# Substitutions in a minibinder against an abasic site processing protein

The target was the abasic site processing protein from Gammaproteobacteria.

Target sequence: MCGRFNNHLPRMHGWSEMLGSWPAVPLSYNVAPSSKIAAFFASDDRQLLGAAMRWGMVPSWAREFTSKYATFNARLESLAEKPTFADAWKMRRRCVIPMAGYYEWRQNEHGEKQPVYISDQETGLLVAAGLYEPWADQLSCTMITKAAITPLKDIHHRMPILLTQQAGQDWLHGDSLKLDATKQQLMAAKSPNVVYWPVSRAVGNPRNDNAKLIDAVDTD

Starting binder sequence: MKLLTVPEYYARIARLFRQMNAKLARGGLSKRQKKRIIYRYARLINRTLAQLDAAAERERRAARQ

Co-folded model of the target and the binder:
């Protein structure tokens, strides 16, 4: 489950320049669900806008701006049938979520869980596909996931939908595709090349937030 | 320690990624050799990112005065 990431990323490099004005969100090497994160969406006139959004979708019909369910991920395979995500999918409330990298826990043959930091091999910037939902004057979002592909399959069975720059443009602006075709396109989309390394188990505690959390550790 | 500007740190980070990828593209590397390259460059890149964060903070503070 893709539930932790680092948002200390170079905001004047590649994707980040194209995304435009960035919202004020807290910086952390250990961003956890329910936090305010930067997400970017296309306005009605196709202008890219950034907003601070709650990571963990709150549907518009909820009584409070919170959720008792883990809504920070939405499985591409089933999200159209889930009440929490269905309206955002149908109404094409699409966003992208930039990350410097994210964490996953690899289970070894002894059942021990080793956190692994995953980032873009070329730029150090990953961009994940998301959905967002308004609730009154606030915004929340979810990160869309799929079954992991190699090499990420060796770490965990799920992965976020990681977008290349062109795939991100198609996702944000693709009004002409039927929703079923969009699902198939995202499922089959080329992922960027990733680099990954084991990190300290200290990242497991969401209160830990320092640059050492992304340092490689020797597991052998 | 020489302080760089934000654009200079970005250029250094980009160069470090290019160097890492050039080394990884060589044929005949074992799994252990690839790990050694990745871990070394991860440390260099992460250190440079921390310096970039500090430089960006210095520039933001200067702009408010």
């Amino acid at each position: 489950m893709c539930g932790r990431f680092n948002n200390h990323l170079p905001r004047m490099h590649g994707w980040s320049e194209m995304l435009g004005s960035w919202p004020a969100v807290p910086l952390s090497y250990n961003v956890a669900p329910s936090s305010k994160i930067a997400a970017f969406f296309a306005s009605d006139d196709r202008q890219l806008l950034g907003a601070a959004m709650r990571w963990g979708m709150v549907p518009s019909w909820a009584r409070e701006f919170t959720s008792k369910y883990a809504t920070f991920n939405a499985r591409l395979e089933s999200l159209a049938e889930k009440p929490t995500f269905a309206d955002a999918w149908k109404m094409r409330r699409r966003c992208v979520i930039p990350m410097a990298g994210y964490y996953e826990w690899r289970q070894n043959e002894h059942g021990e869980k080793q956190p692994v930091y995953i980032s873009d091999q070329e730029t150090g910037l990953l961009v994940a596909a998301g959905l967002y939902e308004p609730w009154a004057d606030q915004l929340s979002c979810t990160m869309i996931t799929k079954a992991a592909i190699t090499p990420l399959k060796d770490i965990h069975h799920r992965m976020p939908i990681l977008l290349t720059q062109q795939a991100g443009q198609d996702w944000l602006h693709g009004d002409s595709l039927k929703l079923d075709a969009t699902k198939q396109q995202l499922m089959a989309a080329k992922s960027p090349n990733v680099v990954y390394w084991p990190v300290s188990r200290a990242v497991g505690n969401p209160r830990n937030d320092n640059a050492k959390l992304i340092d490689a550790v020797d597991t052998d | 320690m020489k302080l760089l500007t934000v654009p200079e740190y970005y250029a250094r980070i980009a160069r470090l990624f290019r160097q890492m990828n050039a080394k990884l593209a060589r044929g005949g590397l074992s799994k252990r050799q690839k790990k050694r390259i990745i871990y070394r460059y991860a440390r260099l890149i992460n250190r440079t990112l921390a310096q970039l964060d500090a430089a960006a903070e210095r520039e933001r503070r200067a702009a408010r005065q």

All structures were predicted, and binding outcomes were computed from their interfaces rather than measured.

## 1. Design F17L

The substitution F17L, in the binder's first helix, was expected to reduce affinity sharply. Phe17 had rested against the target loop from Gln121 to Gly124, and with leucine the binder could not be placed reliably. Leucine is also hydrophobic, but may have been too small to cover this loop. The starting binder remained the parent sequence.

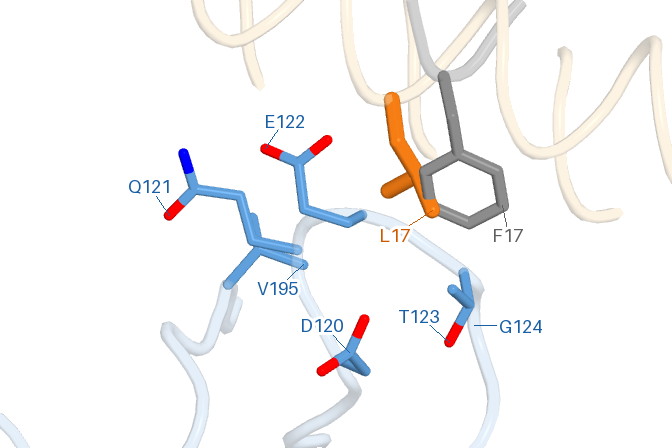
F17L beside target Asp120 to Gly124 and Val195, with the old side chain gray, the new one orange and target residues blue. The close-ups each come from a single predicted structure, whose polar contacts are dashed; the text goes by what most predictions agree on, which may be fewer bonds.

## 2. Design D53T

Predicted affinity fell steeply with D53T, in the second helix. Asp53 had formed hydrogen bonds with target His8 and Tyr29, and the variant had no dependable binding mode. Threonine, neutral and branched near the backbone, probably could not stand in for the carboxylate. Asp53 was retained.

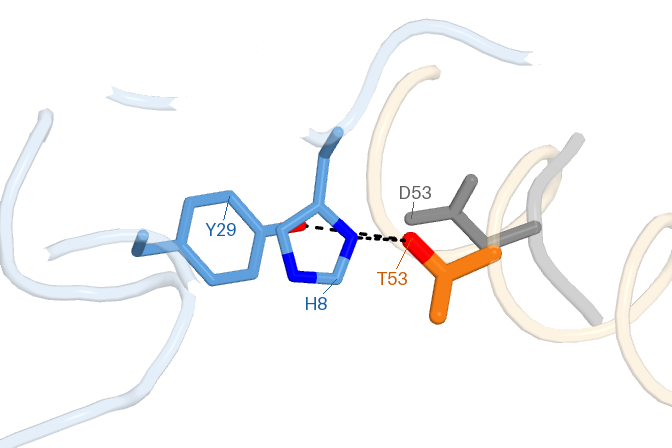
D53T with target His8 and Tyr29.

## 3. Design I38Q

I38Q, also in the second helix, was expected to reduce affinity greatly. Ile38 had lain against Val195 and Trp197 on a target strand, a nonpolar patch that would presumably offer little to a polar amide. No trustworthy complex emerged, and isoleucine stayed.

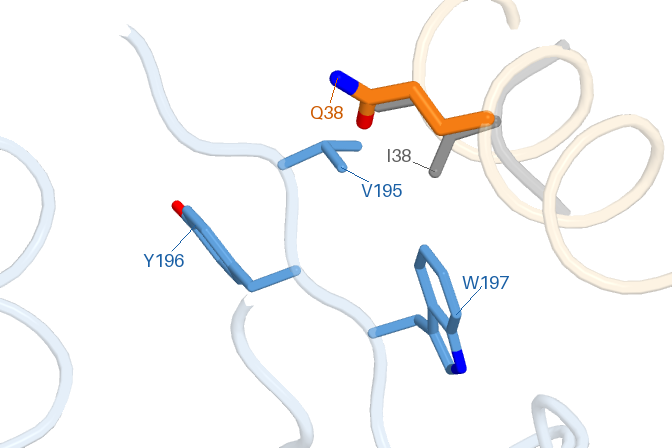
I38Q, laid onto the parent's pose, near target Val195, Tyr196 and Trp197.

## 4. Design A50E

The second-helix substitution A50E was expected to enhance affinity. Ala50 had made no consistent contact, whereas glutamate reached Ala211 in a target helix. No salt bridge appeared, so added length may have mattered more than charge. This design became the parent sequence.

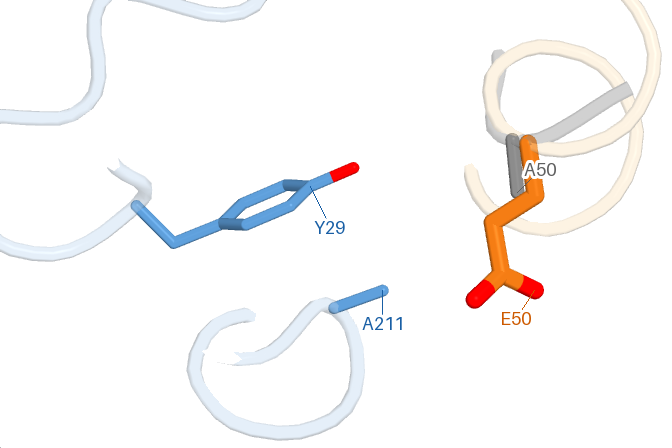
A50E with target Tyr29 and Ala211.

## 5. Design M20R, L49Y, L52G, R60A

Together, M20R in the first helix and L49Y, L52G and R60A in the second enhanced predicted affinity. Met20 had only grazed target Gln121, but arginine donated a hydrogen bond to that residue's backbone and leaned on target Val195. Tyr49 kept leucine's contact with target Pro10, Gly52 gave up a faint one, and position 60 had no steady partner before or after.

Elsewhere, binder Asn21 settled against target Gln121, while binder Ile38 lost target Val195 and binder Asp53 lost its hydrogen bond to target His8. Arg20 was a plausible contributor, but this design could not apportion credit. All four substitutions entered the parent sequence.

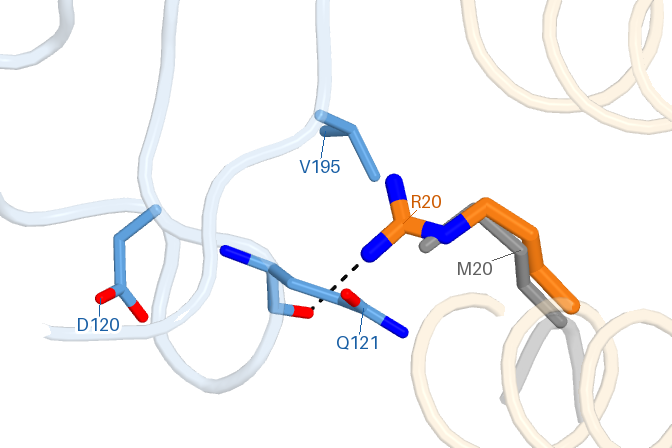
M20R with target Asp120, Gln121 and Val195.

## 6. Design N21R

N21R, in the first helix, left expected affinity about the same. Asn21 had hydrogen-bonded to both the backbone and side chain of target Gln121. Arginine instead formed a salt bridge with neighbouring Glu122, and binder Phe17 also lost touch with Gln121. The gains and losses apparently cancelled, and Asn21 was kept.

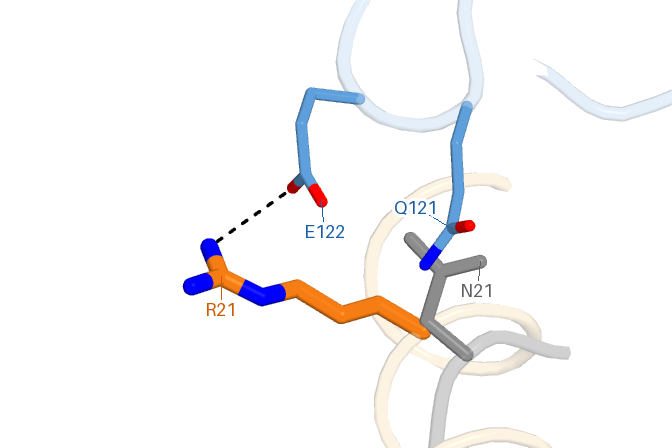
N21R with target Gln121 and Glu122.

## 7. Design E50R

Reversing a second-helix charge with E50R made little difference to predicted affinity. Arginine preserved the contact with target Ala211 and added a salt bridge to Asp215, while binder Arg43 paired with target Asp218. Exposed ion pairs often barely repay the cost of displacing water, which might explain the result. The parent sequence kept Glu50.

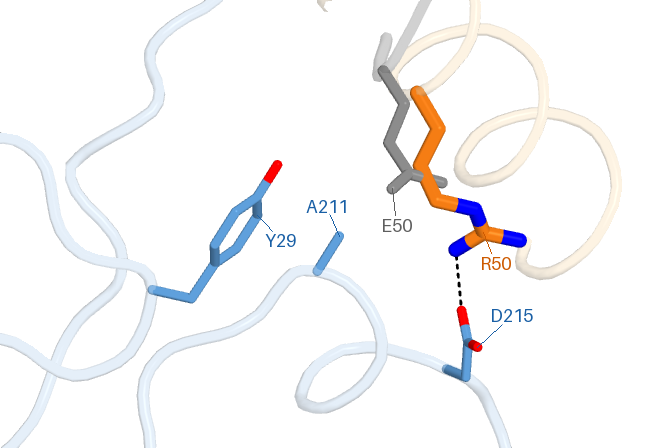
E50R with target Tyr29, Ala211 and Asp215.

## 8. Design R20K

A large reduction in affinity was expected from R20K, in the first helix. Like arginine, lysine bonded to the backbone of target Gln121 and touched Val195. The binder shifted, however, bringing its Asn46 against target Asp215 and its Tyr49 against target His8 and Ile214. The local contacts did not explain the loss, though arginine's broad guanidinium group may have steadied the original orientation. Arg20 stayed.

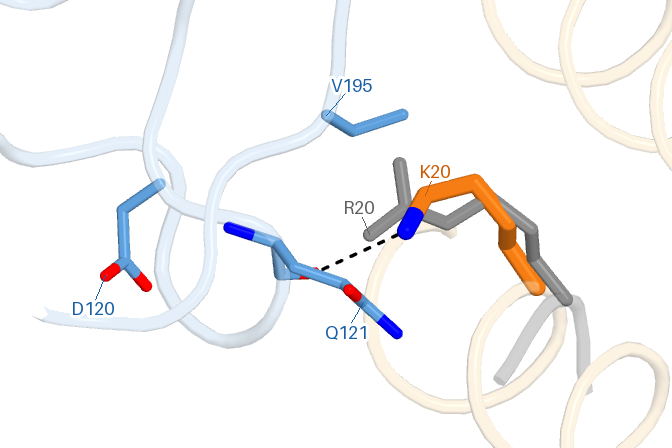
R20K with target Asp120, Gln121 and Val195.

## 9. Design F17R, N21G, K35E, E50R

With F17R and N21G in the first helix and K35E and E50R in the second, expected affinity was essentially unchanged. Arg17 exchanged phenylalanine's broad loop contact for packing against target Thr123, a hydrogen bond to that residue's backbone, and another from its own backbone to target Gln121. Gly21 lost asparagine's hydrogen bonds, Glu35 lost a marginal contact with target Asp220, and Arg50 again paired with target Asp215.

Meanwhile, binder Arg20 engaged target Gln121 more fully, and binder Ile38 regained target Val195. These additions may have offset the losses. None of the substitutions was carried forward.

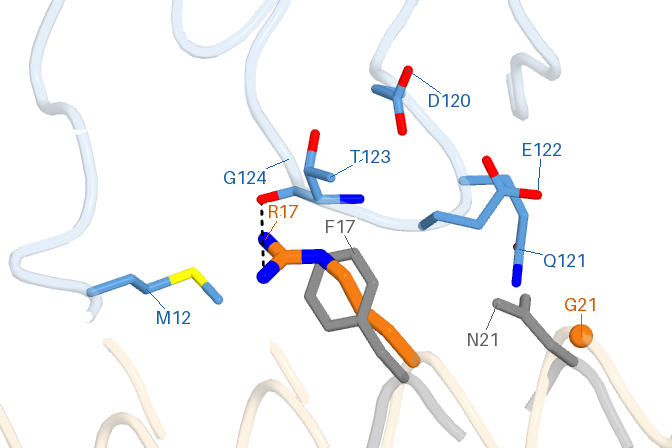
F17R and N21G with target Met12 and Asp120 to Gly124.

## 10. Design Y10W, I38V, Y39R, E50R

Combining Y10W in the first helix with I38V, Y39R and E50R in the second was expected to reduce affinity severely. In the parent, Tyr10 had touched target Met12, Ile38 and Tyr39 had shared target Trp197, and Tyr39 had also met target Pro198 and Ala216. The variant could not be positioned with certainty and was set aside. Because E50R alone had been tolerated, poorer packing around Trp197 or extra bulk at position 10 seemed likelier causes, though neither was isolated.

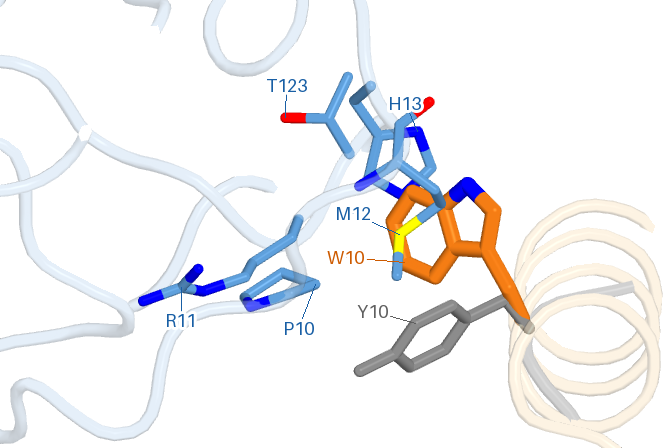
Y10W, laid onto the parent's pose, near target Pro10 to His13 and Thr123.

## 11. Design Y10H

Affinity was expected to rise with Y10H, in the first helix. Tyrosine had rested on target Met12, whereas the smaller histidine only brushed Met12 and Gly14. Binder Tyr49 now lay against target Met12 and His13, so the benefit may have been indirect, with one ring making room for another. His10 joined the parent sequence.

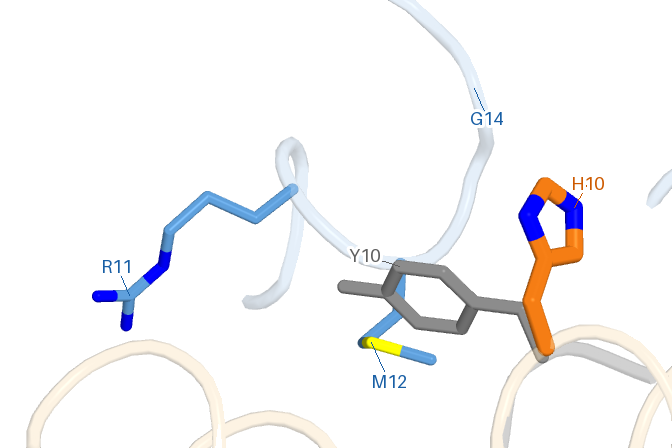
Y10H with target Arg11, Met12 and Gly14.

## 12. Design R20E

The first-helix substitution R20E greatly reduced predicted affinity, and no reliable complex was obtained. A glutamate side chain cannot donate the hydrogen bond that arginine had made to the backbone of target Gln121, and its charge may have been repelled by target Asp120 and Glu122. The parent sequence was unchanged.

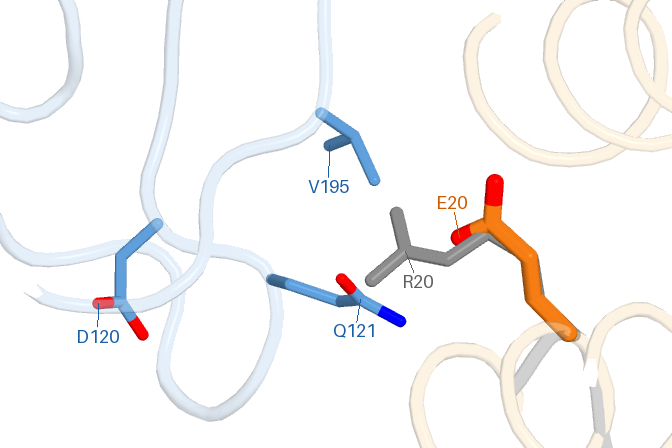
R20E, laid onto the parent's pose, near target Asp120, Gln121 and Val195.

## 13. Design F17Y

Adding a hydroxyl through F17Y, in the first helix, was expected to reduce affinity. The ring still met target Gln121, Thr123 and Gly124 but lost Glu122, and binder Tyr49 traded target Met12 for Pro10. The hydroxyl gained no hydrogen bond to the target and may have disturbed the ring's fit. Phe17 was retained.

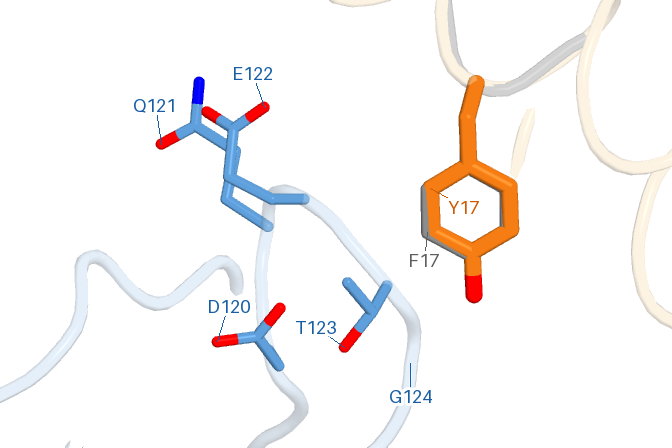
F17Y with target Asp120 to Gly124.

## 14. Design N21H

For N21H, in the first helix, the expected reduction in affinity was large. Histidine kept a hydrogen bond to target Gln121 and touched Glu122, but lost asparagine's bond to the Gln121 backbone. The binder shifted, parting its Phe17 from target Gln121 and Glu122 and its Arg20 from target Val195. New contacts, including a bond from Arg20 to the backbone of target Asp120, apparently did not compensate. The rigid ring may have been harder to accommodate than flexible arginine. Asn21 stayed.

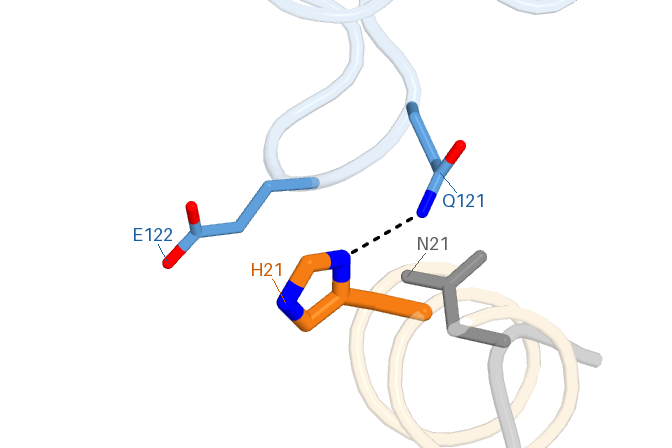
N21H with target Gln121 and Glu122.

## 15. Design R20T

R20T, in the first helix, was expected to reduce affinity markedly, and the binder's placement became uncertain. Threonine was probably too short to span target Val195 and the Gln121 backbone as arginine had. The substitution was not kept.

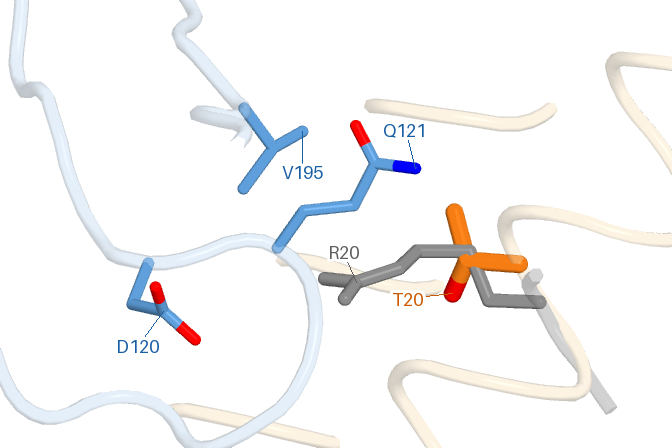
R20T with target Asp120, Gln121 and Val195.

## The final design and what the predictions favored

Design 11 was the best overall, with far higher predicted affinity than the start. It carried Y10H, M20R, L49Y, A50E, L52G and R60A.

Final binder sequence: MKLLTVPEYHARIARLFRQRNAKLARGGLSKRQKKRIIYRYARLINRTYEQGDAAAEREARAARQ

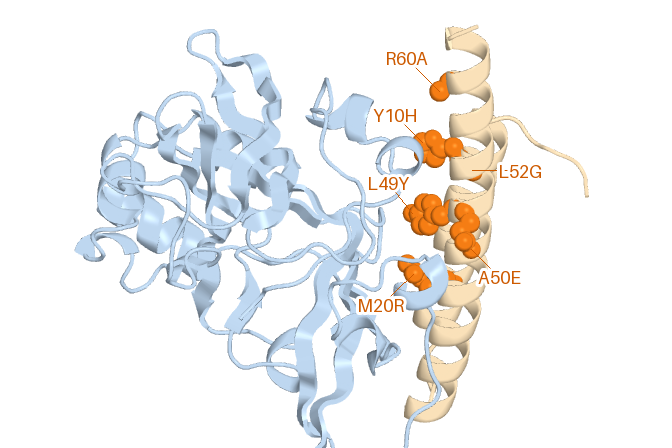
The final complex, with the target pale blue, the binder pale orange and side chains that differ from the start as orange spheres.

Along the target's Gln121 to Gly124 loop, the predictions favored a plain aromatic ring at binder position 17, arginine at 20 and a compact hydrogen-bonding amide at 21. They disfavored leucine or tyrosine at 17, histidine at 21, and lysine, glutamate or threonine at 20. Arginine was tolerated at 21, as were Arg17 and Gly21 within a combined design.

On the binder's second helix, they favored hydrophobic Ile38, Tyr39 and Ala42 around target Trp197, with glutamine at 38 to be avoided. Position 50 suited a long side chain of either charge reaching target Ala211, and position 53 suited aspartate over threonine. In the final model, binder Asp53 and Glu57 formed salt bridges with target Arg11, while binder Arg43, Asn46 and Arg47 made polar contacts between target Ala211 and Ala216, although of these only Asp53 was varied.

Near target Met12 and His13, the predictions favored histidine over the larger tyrosine at binder position 10, with the ring of binder Tyr49 covering that patch.